Nanobody replacements at the surface of Brevibacillus fluminis DinB

A glutamate, reached by both a tyrosine and an arginine of the starting nanobody, marks this site on the damage-inducible protein DinB from Brevibacillus fluminis. It lies among strands that offer backbone hydrogen bonds and small hydrophobic side chains. All structures and binding outcomes described here are computed, and none is measured.

Target sequence: MYDFHIWANLTMLNYLQELPAGMYEQELTSVFPTISSVMPHIYVTDRCWLEIMNGTNMSEALEHSNQIKEEIAKAGIADLKELFSQSAEKYREFFATHENMDAAIVVDNPYAGVRENSYAQIVLQVVNHATYHRGNITAMLRQLGHPSTMTEYALYWYTK

Starting nanobody (VHH) sequence: QVKLEESGGGLVQAGGSLRLSCAASERLFDNYLVAWFRQAPGAEREFVAVISWKSGSTYYADSVKGRFTISRDNAKVTVYLQMNNLKREDTAVYFCAVSRGNIKVRPGLRADYWGQGTQVTVSS

Computed backbone of the complex, before any changes:
Amino acid sequence: MYDFHIWANLTMLNYLQELPAGMYEQELTSVFPTISSVMPHIYVTDRCWLEIMNGTNMSEALEHSNQIKEEIAKAGIADLKELFSQSAEKYREFFATHENMDAAIVVDNPYAGVRENSYAQIVLQVVNHATYHRGNITAMLRQLGHPSTMTEYALYWYTK
Amino acid sequence: QVKLEESGGGLVQAGGSLRLSCAASERLFDNYLVAWFRQAPGAEREFVAVISWKSGSTYYADSVKGRFTISRDNAKVTVYLQMNNLKREDTAVYFCAVSRGNIKVRPGLRADYWGQGTQVTVSS
């Protein structure tokens, strides 16, 4: 699942890099105000969950996300590709040092309360969250009159 | 450095009740989790219950749900474990633990500070 996540996000970024000038930043009425705001949100959220898995409490991880989110939202696609690559390296390091992904942590969600989650559940949330928002991008592309691109998990099976 | 002192352990008959206390040596920050763990003779230490210091939100191990209640008193810097309908299987040393970060509950355990423990013995 996580290798799919990497492929899907990079595939979307490559596609967005080839958009007509101005379309990436064009304002529209949708879930996000611009296409350019979606992939930065995915990146910041991915980083937040990795901090939580590494032991940072959720309130602190969310604060760190808030401190950087405006800067990351302004990143160009080339910079975003590098940020996602660095994030993927850190996730792979986490996987290399945590063989039991069914291991569980207790996390204090400041909005939903204290609950137990396994590392596997958190990684599934990371993949699911990004898939949800890449779906937003495909709708926004169509709203602007541009073809979308497929980044579904089933397509990934045929890219190997 | 946070020091933790457990009290309220003792001998109790099955079906009885006991209240454990854990007093912290200094104020706890809002982002702290306070938990109870226990270790039966010949067993590994296991998670019992946890409370968020700020919100009072709680979470329990399945083996104690409905019988044990964790609570806190912010002014006294104290956490309580009310144990009702005690069973022989609840016999253990009970440890208080505090963590600024997440608490690992299985497999293995991780918390920042641990108390010395208090013995609870449930007789038949």
């Amino acid at each position: 699942m996580y290798d799919f996540h990497i492929w899907a996000n990079l595939t979307m970024l490559n596609y967005l890099q080839e958009l007509p000038a101005g379309m990436y930043e064009q304002e529209l009425t949708s879930v996000f105000p611009t296409i350019s705001s979606v992939m930065p949100h995915i990146y910041v959220t991915d980083r937040c969950w990795l901090e939580i898995m590494n032991g940072t409490n959720m309130s602190e991880a969310l604060e760190h996300s808030n401190q950087i989110k405006e800067e990351i939202a302004k990143a160009g696609i080339a910079d975003l590709k590098e940020l996602f690559s660095q994030s993927a390296e850190k996730y792979r390091e986490f996987f290399a040092t945590h063989e039991n992904m069914d291991a569980a942590i207790v996390v204090d969600n400041p909005y939903a309360g204290v609950r137990e989650n396994s590392y596997a559940q958190i990684v599934l949330q990371v993949v699911n969250h990004a898939t949800y928002h890449r779906g937003n991008i495909t709708a926004m592309l169509r709203q602007l009159g541009h073809p979308s691109t497929m980044t579904e998990y089933a397509l990934y099976w045929y890219t190997k | 450095q946070v020091k933790l002192e457990e009290s309220g352990g003792g001998l109790v008959q099955a079906g009885g009740s006991l209240r454990l206390s854990c007093a912290a040596s200094e104020r706890l920050f809002d982002n702290y989790l306070v938990a109870w763990f226990r270790q039966a003779p010949g067993a590994e230490r296991e998670f019992v219950a946890v409370i968020s210091w700020k919100s009072g939100s709680t979470y329990y191990a399945d083996s104690v749900k409905g019988r044990f209640t964790i609570s806190r008193d912010n002014a006294k810097v104290t956490v309580y474990l009310q144990m009702n309908n005690l069973k022989r299987e609840d016999t253990a040393v009970y440890f208080c633990a505090v963590s600024r970060g997440n608490i690992k509950v299985r497999p293995g355990l991780r918390a920042d500070y641990w108390g010395q423990g208090t013995q609870v013995t449930v007789s038949s």

Numbering is sequential along each chain and follows no antibody scheme. The target's glutamate, Glu116, hydrogen-bonds to Tyr59 in the binder's CDR2 and forms a salt bridge with Arg106 in its CDR3. The CDR3 backbone also pairs with the target strand at Ala104 and Val106, while binder Leu33 and Ser52 meet target Asp108. This design is the first running best.

Trial 1. With S57A/N102D, the modelled interface deteriorates sharply. In the running best, CDR2 Ser57 hydrogen-bonds to the backbone of target Val114, and CDR3 Asn102 to that of target Ile52. Alanine lacks the hydroxyl, and aspartate trades a hydrogen-bond donor for a negative charge at an already acidic site. Either change could matter, but the variant cannot be placed reliably.

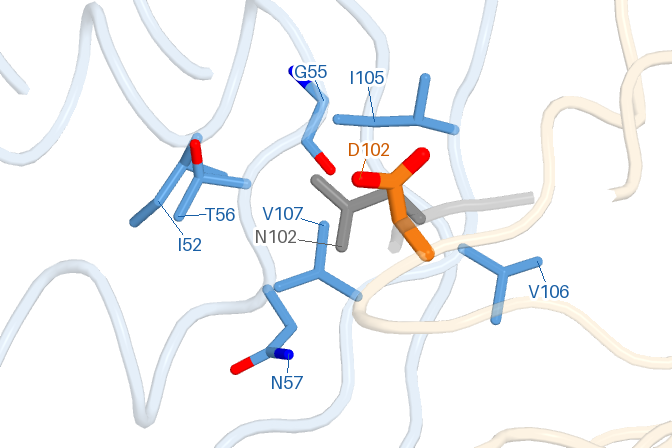
N102D laid onto the earlier design's pose, with the old side chain gray, the new one orange, and target residues including Ile52, Gly55 and Ile105 blue. The close-ups each come from a single predicted structure, whose polar contacts are dashed; only those that persist from model to model count as bonds in the text.

Trial 2. S52R/I103L is a far poorer predicted binder. CDR2 Ser52 normally hydrogen-bonds to target Asp108, and CDR3 Ile103 pairs its backbone with target Val106. No dependable arrangement emerges for the variant. Arginine complements aspartate in charge but may be too long for the serine's place; the leucine's share is unknown.

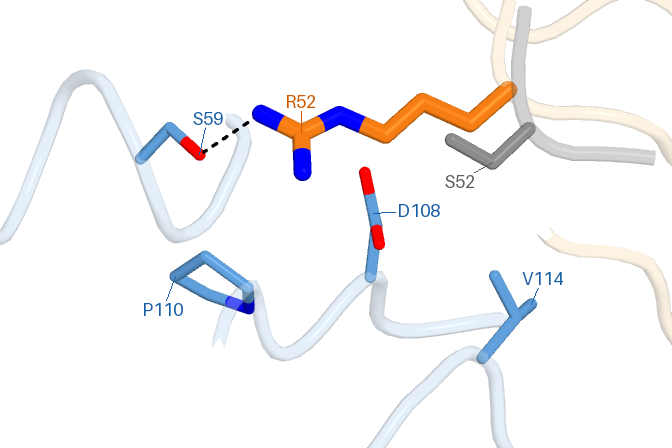
S52R with target Ser59, Asp108, Pro110 and Val114.

Trial 3. N31T/R106H makes the modelled interface deteriorate greatly. CDR1 Asn31 only brushes target Asn57 and Glu60, whereas binder Arg106 lies against target Ala104 and pairs with Glu116. Histidine is shorter and mostly uncharged, so loss of the salt bridge is a plausible cause, although the variant's contacts are unresolved.

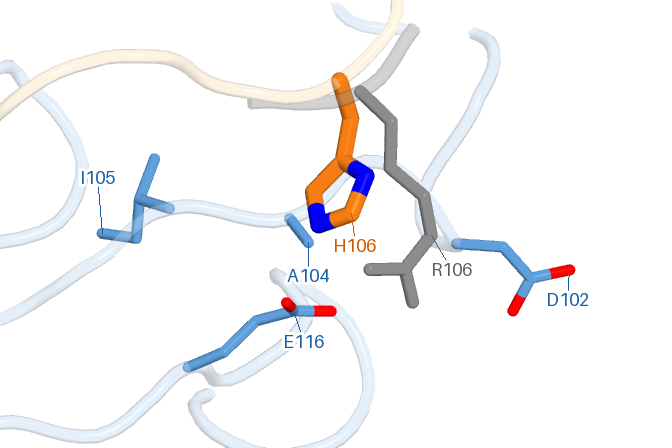
R106H laid onto the earlier design's pose, with target Asp102, Ala104 and Glu116.

Trial 4. T58I/Y59I leaves predicted binding about the same, and the starting design is retained. In CDR2, position 58 remains marginal to the interface. Ile59 covers target Val114, Arg115 and Glu116 as tyrosine does, without the hydrogen bond to Glu116. This suggests that packing matters more here than the hydroxyl.

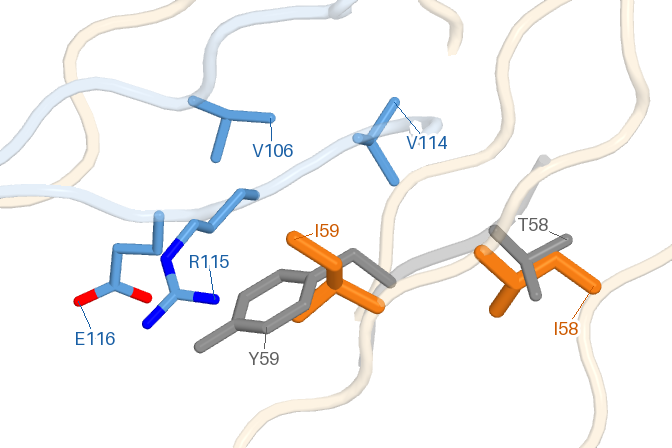
T58I/Y59I with target Val114, Arg115 and Glu116.

Trial 5. N31S/V50A gives a poorer predicted binder. CDR2 Val50 rests against target Val106, and trimming it to alanine probably reduces that hydrophobic contact. Binder Asn31 makes only glancing contact beforehand, but its replacement may also contribute, since the variant's position on the target is uncertain.

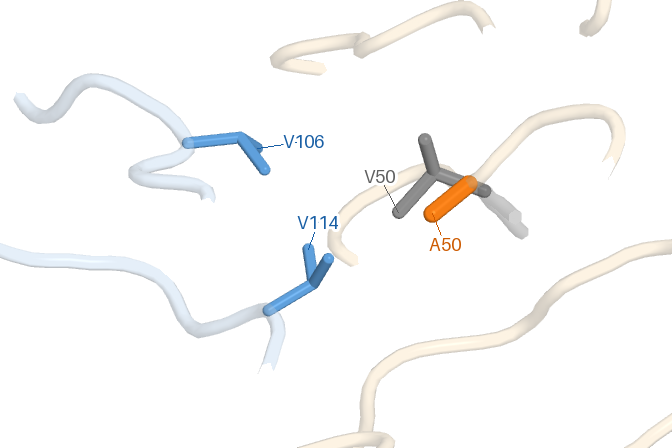
V50A with target Val106 and Val114.

Trial 6. With N102T/K104R, the modelled interface improves, and this design becomes the running best. In CDR3, Thr102 gives up the hydrogen bond to target Ile52, keeps the backbone bond to Gly55, and contacts Val107 as well as Gly55 and Ile105. Binder Arg104 settles against target Ile105, which lysine only grazes. A backbone hydrogen bond to target Asn57 also passes from binder Arg100 to Asn31. Closer packing along the hydrophobic strand may explain the gain, though neither replacement is tested alone.

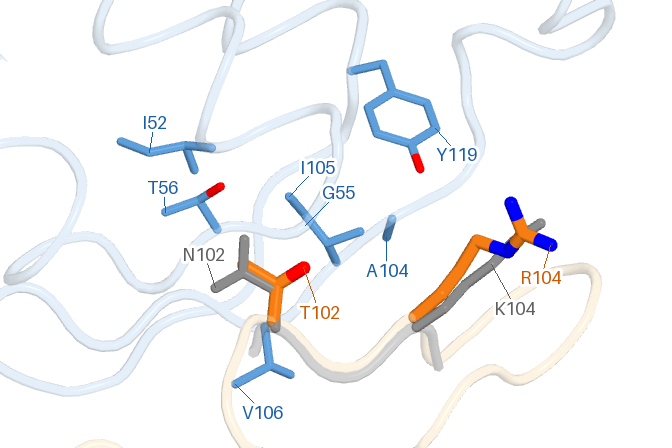
N102T/K104R with target Ile52, Gly55, Ile105 and Tyr119.

Trial 7. Y59R/G101T yields a much poorer predicted binder, with no trustworthy placement. Binder Tyr59 spans target Val114, Arg115 and Glu116, so arginine would put a flexible, charged chain where a ring packs. CDR3 Gly101 skims the target loop from Gly55 to Asn57, where threonine might crowd the surface or restrict the binder's backbone.

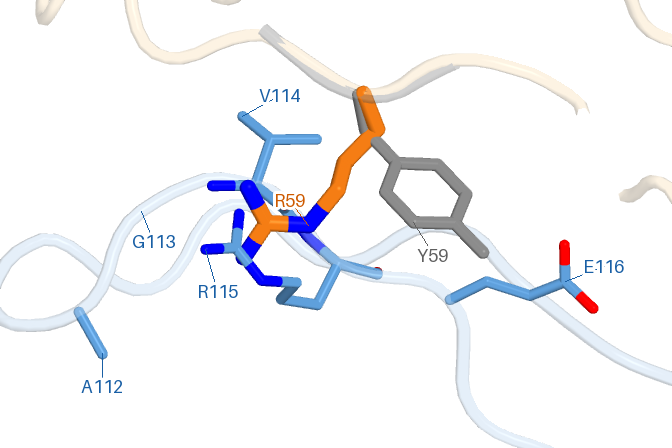
Y59R laid onto the earlier design's pose, with target Val114, Arg115 and Glu116.

Trial 8. The modelled interface deteriorates severely with L33Y/R106K. CDR1 Leu33 fits against target Val106 and Asp108, a space that may not accommodate tyrosine. Lysine preserves the charge that binder Arg106 presents to target Glu116, making it the milder change chemically. The variant's geometry is too uncertain to separate the effects.

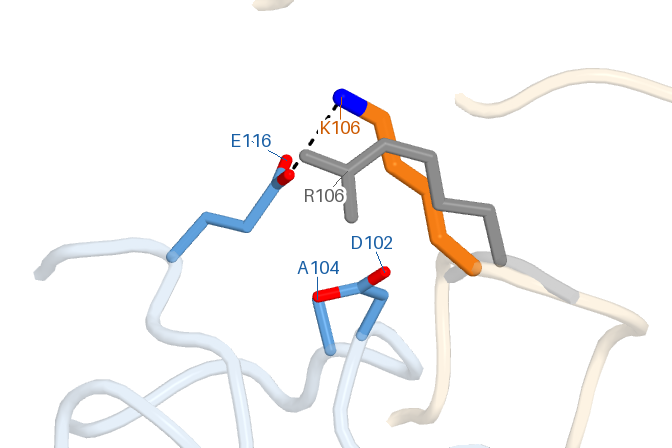
R106K with target Asp102, Ala104 and Glu116.

Trial 9. L33I/S52K is a far poorer predicted binder. Both original binder residues meet target Asp108, leucine through packing and serine through a hydrogen bond. Isoleucine branches closer to the backbone, and lysine is much longer than serine. Poor fit may outweigh the attractive charge, but no reliable model shows the new contacts.

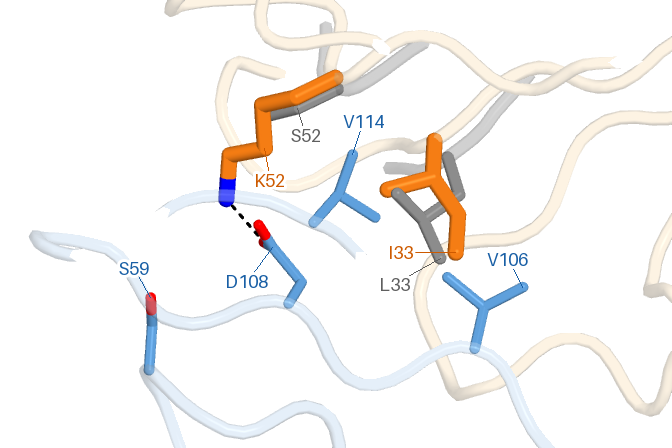
L33I/S52K with target Ser59, Val106 and Asp108.

Trial 10. P107G/L109V improves the modelled interface greatly, and both CDR3 replacements join the running best. Binder Pro107 sits against target Ala103, whereas glycine only skims Ala103 and Asn100. Neither leucine nor valine at binder position 109 holds a lasting target contact, so local contacts do not explain the gain. Elsewhere, binder Arg106 adds a hydrogen bond to the backbone of target Asp102, and binder Tyr59 recovers its bond to target Glu116, absent from the preceding running best. A more pliable loop may let these residues seat better.

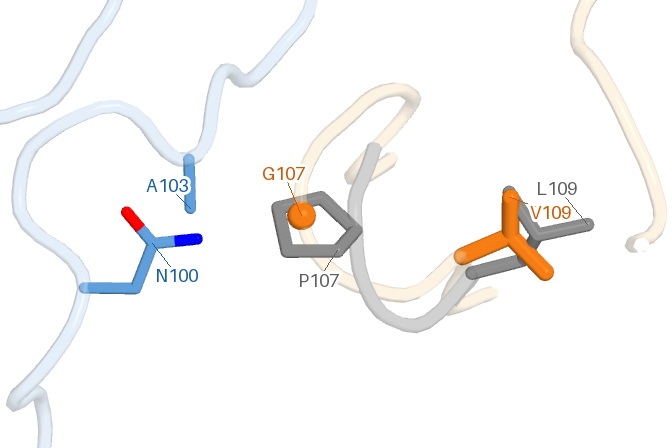
P107G/L109V with target Asn100 and Ala103.

Trial 11. S52R/R104V produces a much poorer predicted binder. Binder Arg52 turns serine's hydrogen bond with target Asp108 into a salt bridge and also reaches target Ser59 and Pro110. Binder Val104 retains target Ile105 but loses Tyr119. Although binder Arg100 regains its backbone bond to target Asn57, the hydrogen bonds from binder Asn31 to target Glu60 and from binder Ser57 to target Val114 disappear, as does the packing of binder Val105 on target Val106. The attractive new contacts may come at the cost of displacing the wider interface.

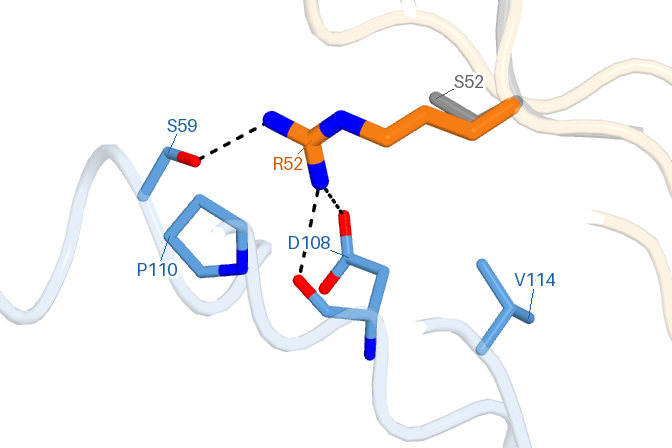
S52R with target Ser59, Asp108 and Pro110.

Trial 12. After R106K/G107F, the modelled interface is about as good as before, and the pair is not carried forward. Binder Lys106 keeps the salt bridge to target Glu116 but loses the hydrogen bonds to Asp102 and Ala104, and binder Arg104 comes off target Ile105. Binder Phe107 adds packing against target Asn100, Asp102 and Ala103, which may compensate. Lysine's tolerance here hints that Tyr33 is the larger problem in trial 8, though the backgrounds differ.

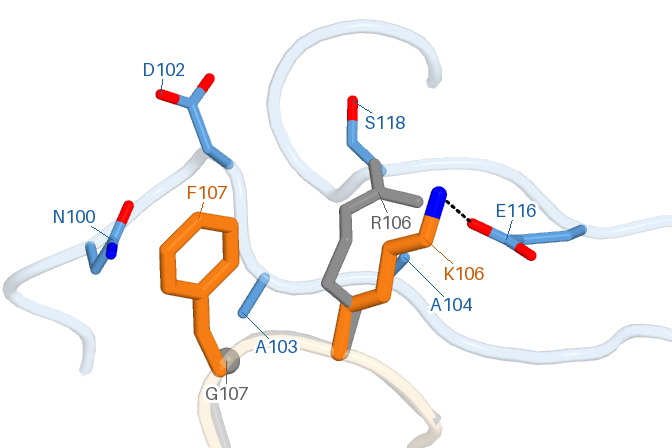
R106K/G107F with target Asn100, Asp102, Ala103 and Glu116.

Trial 13. T102G/V105D causes the modelled interface to deteriorate sharply, leaving no well-defined complex. Glycine removes the side chain with which binder Thr102 meets target Gly55 and Ile105. CDR3 Val105 lies against target Val106 and Glu116, so aspartate would place a negative charge beside both a hydrophobic group and another carboxylate, probably an unfavorable setting.

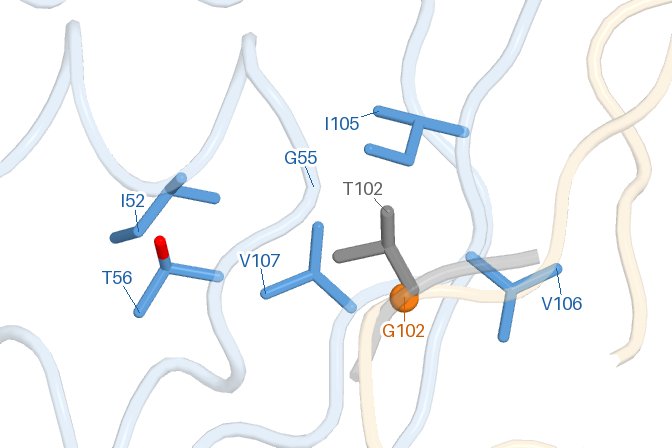
T102G with target Gly55, Ile105 and Val107.

Trial 14. T102N/R104V is a poorer predicted binder. Binder Asn102 restores the hydrogen bond to target Ile52 but loses the backbone bond to Gly55. Binder Val104 scarcely reaches target Ile105 and Tyr119, both of which arginine covers. New packing of binder Tyr59 on target Val106 appears insufficient to offset this. The result supports the pair introduced in trial 6 without separating its members.

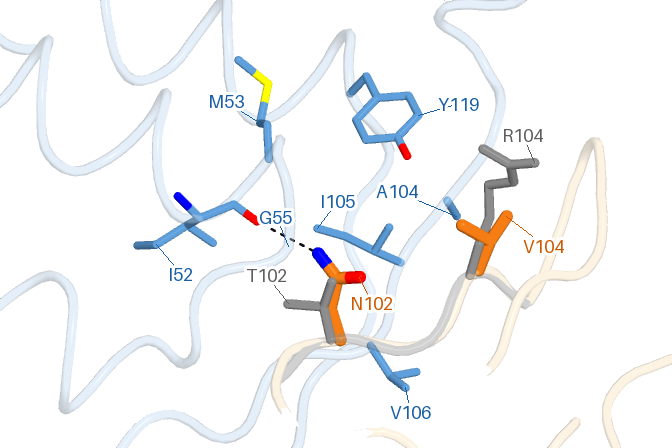
T102N/R104V with target Ile52, Gly55, Ile105 and Tyr119.

Trial 15. With R104I/V105E, the design becomes a far poorer predicted binder whose placement is unresolved. Isoleucine may lack the reach of binder Arg104 across target Ile105 and Tyr119. Glutamate in place of binder Val105 again brings an acid toward target Val106 and Glu116, consistent with the charge conflict inferred in trial 13.

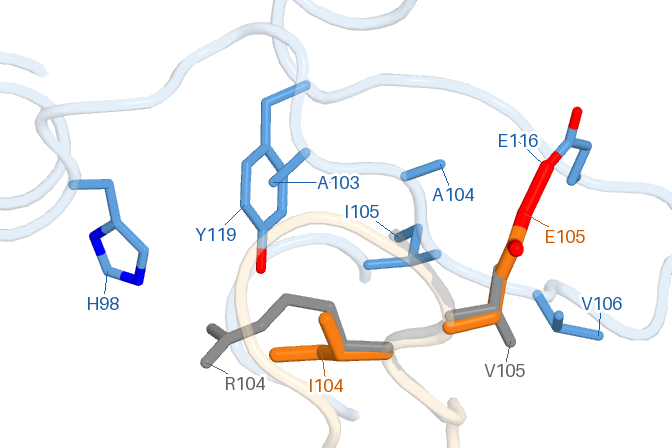
R104I/V105E with target Ile105, Val106, Glu116 and Tyr119.

Trial 16. Under I103Q/R106N, the modelled interface deteriorates greatly. Binder Gln103 preserves the backbone pairing with target Val106. Binder Asn106 still touches target Ala104 but loses the Glu116 salt bridge and the hydrogen bonds to Asp102 and Ala104, while binder Arg104 leaves target Ile105. Trial 12 shares these losses except for the salt bridge, which points to the importance of positive charge, although the accompanying replacements differ.

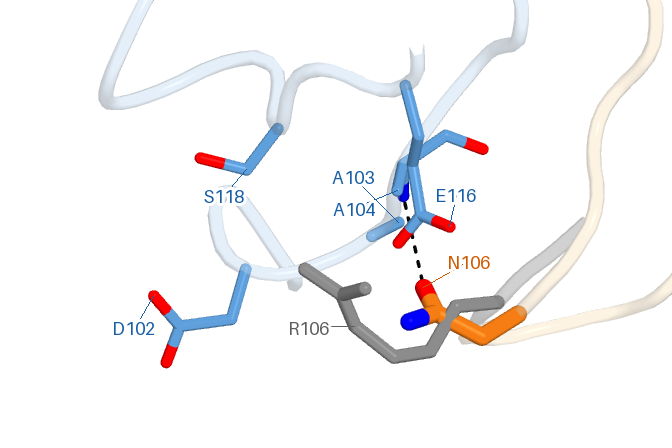
R106N with target Asp102, Ala104 and Glu116.

Trial 17. L33I/I103F results in a poorer predicted binder. Binder Ile33 keeps contact with target Asp108 but loses Val106, while binder Phe103 maintains the backbone bond to that valine and adds no packing. Binder Val50 gains contact with target Val114, and binder Tyr59 loses its hydrogen bond to target Glu116. Leucine's shape seems better suited to position 33, though the phenylalanine may also carry a cost.

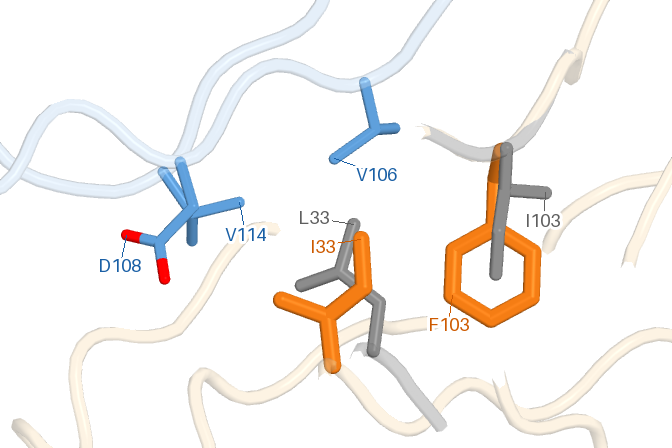
L33I/I103F with target Val106, Asp108 and Val114.

The overall best is the design from trial 10, carrying N102T/K104R/P107G/L109V. It is a far better predicted binder than the start, and its interface is modelled with moderate confidence.

Final sequence: QVKLEESGGGLVQAGGSLRLSCAASERLFDNYLVAWFRQAPGAEREFVAVISWKSGSTYYADSVKGRFTISRDNAKVTVYLQMNNLKREDTAVYFCAVSRGTIRVRGGVRADYWGQGTQVTVSS

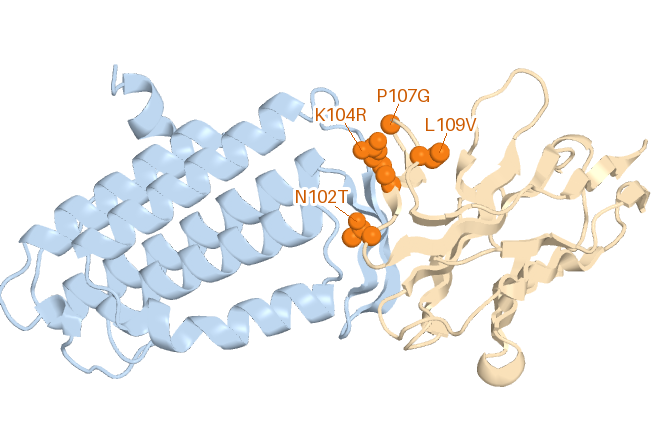
The whole final complex, with the target pale blue, the binder pale orange and the side chains that differ from the start as orange spheres.

Against this target, the predictions favor a CDR3 whose backbone pairs with target Gly55, Ala104 and Val106 through binder positions 102, 103, 105 and 106. The preferred side chains are threonine at 102 together with arginine at 104 to cover target Ile105 and Tyr119, a nonpolar valine at 105, and a positive residue at 106 facing target Glu116. Binder Gly107 and Val109 are favored as a pair, perhaps through loop shape, although Phe107 is tolerated alongside Lys106.

Elsewhere on the binder, the predictions favor Leu33 and Val50 against target Val106, small hydrogen-bonding serines at 52 and 57, and tyrosine or isoleucine for packing at 59, with Asn31 reaching target Glu60. Because every replacement is tested in a pair, these preferences remain inferences. The predictions disfavor acids at binder positions 102 and 105, loss of charge at 106, short branched residues at 104, reshaping Leu33, and long basic side chains at 52, even where a new salt bridge forms.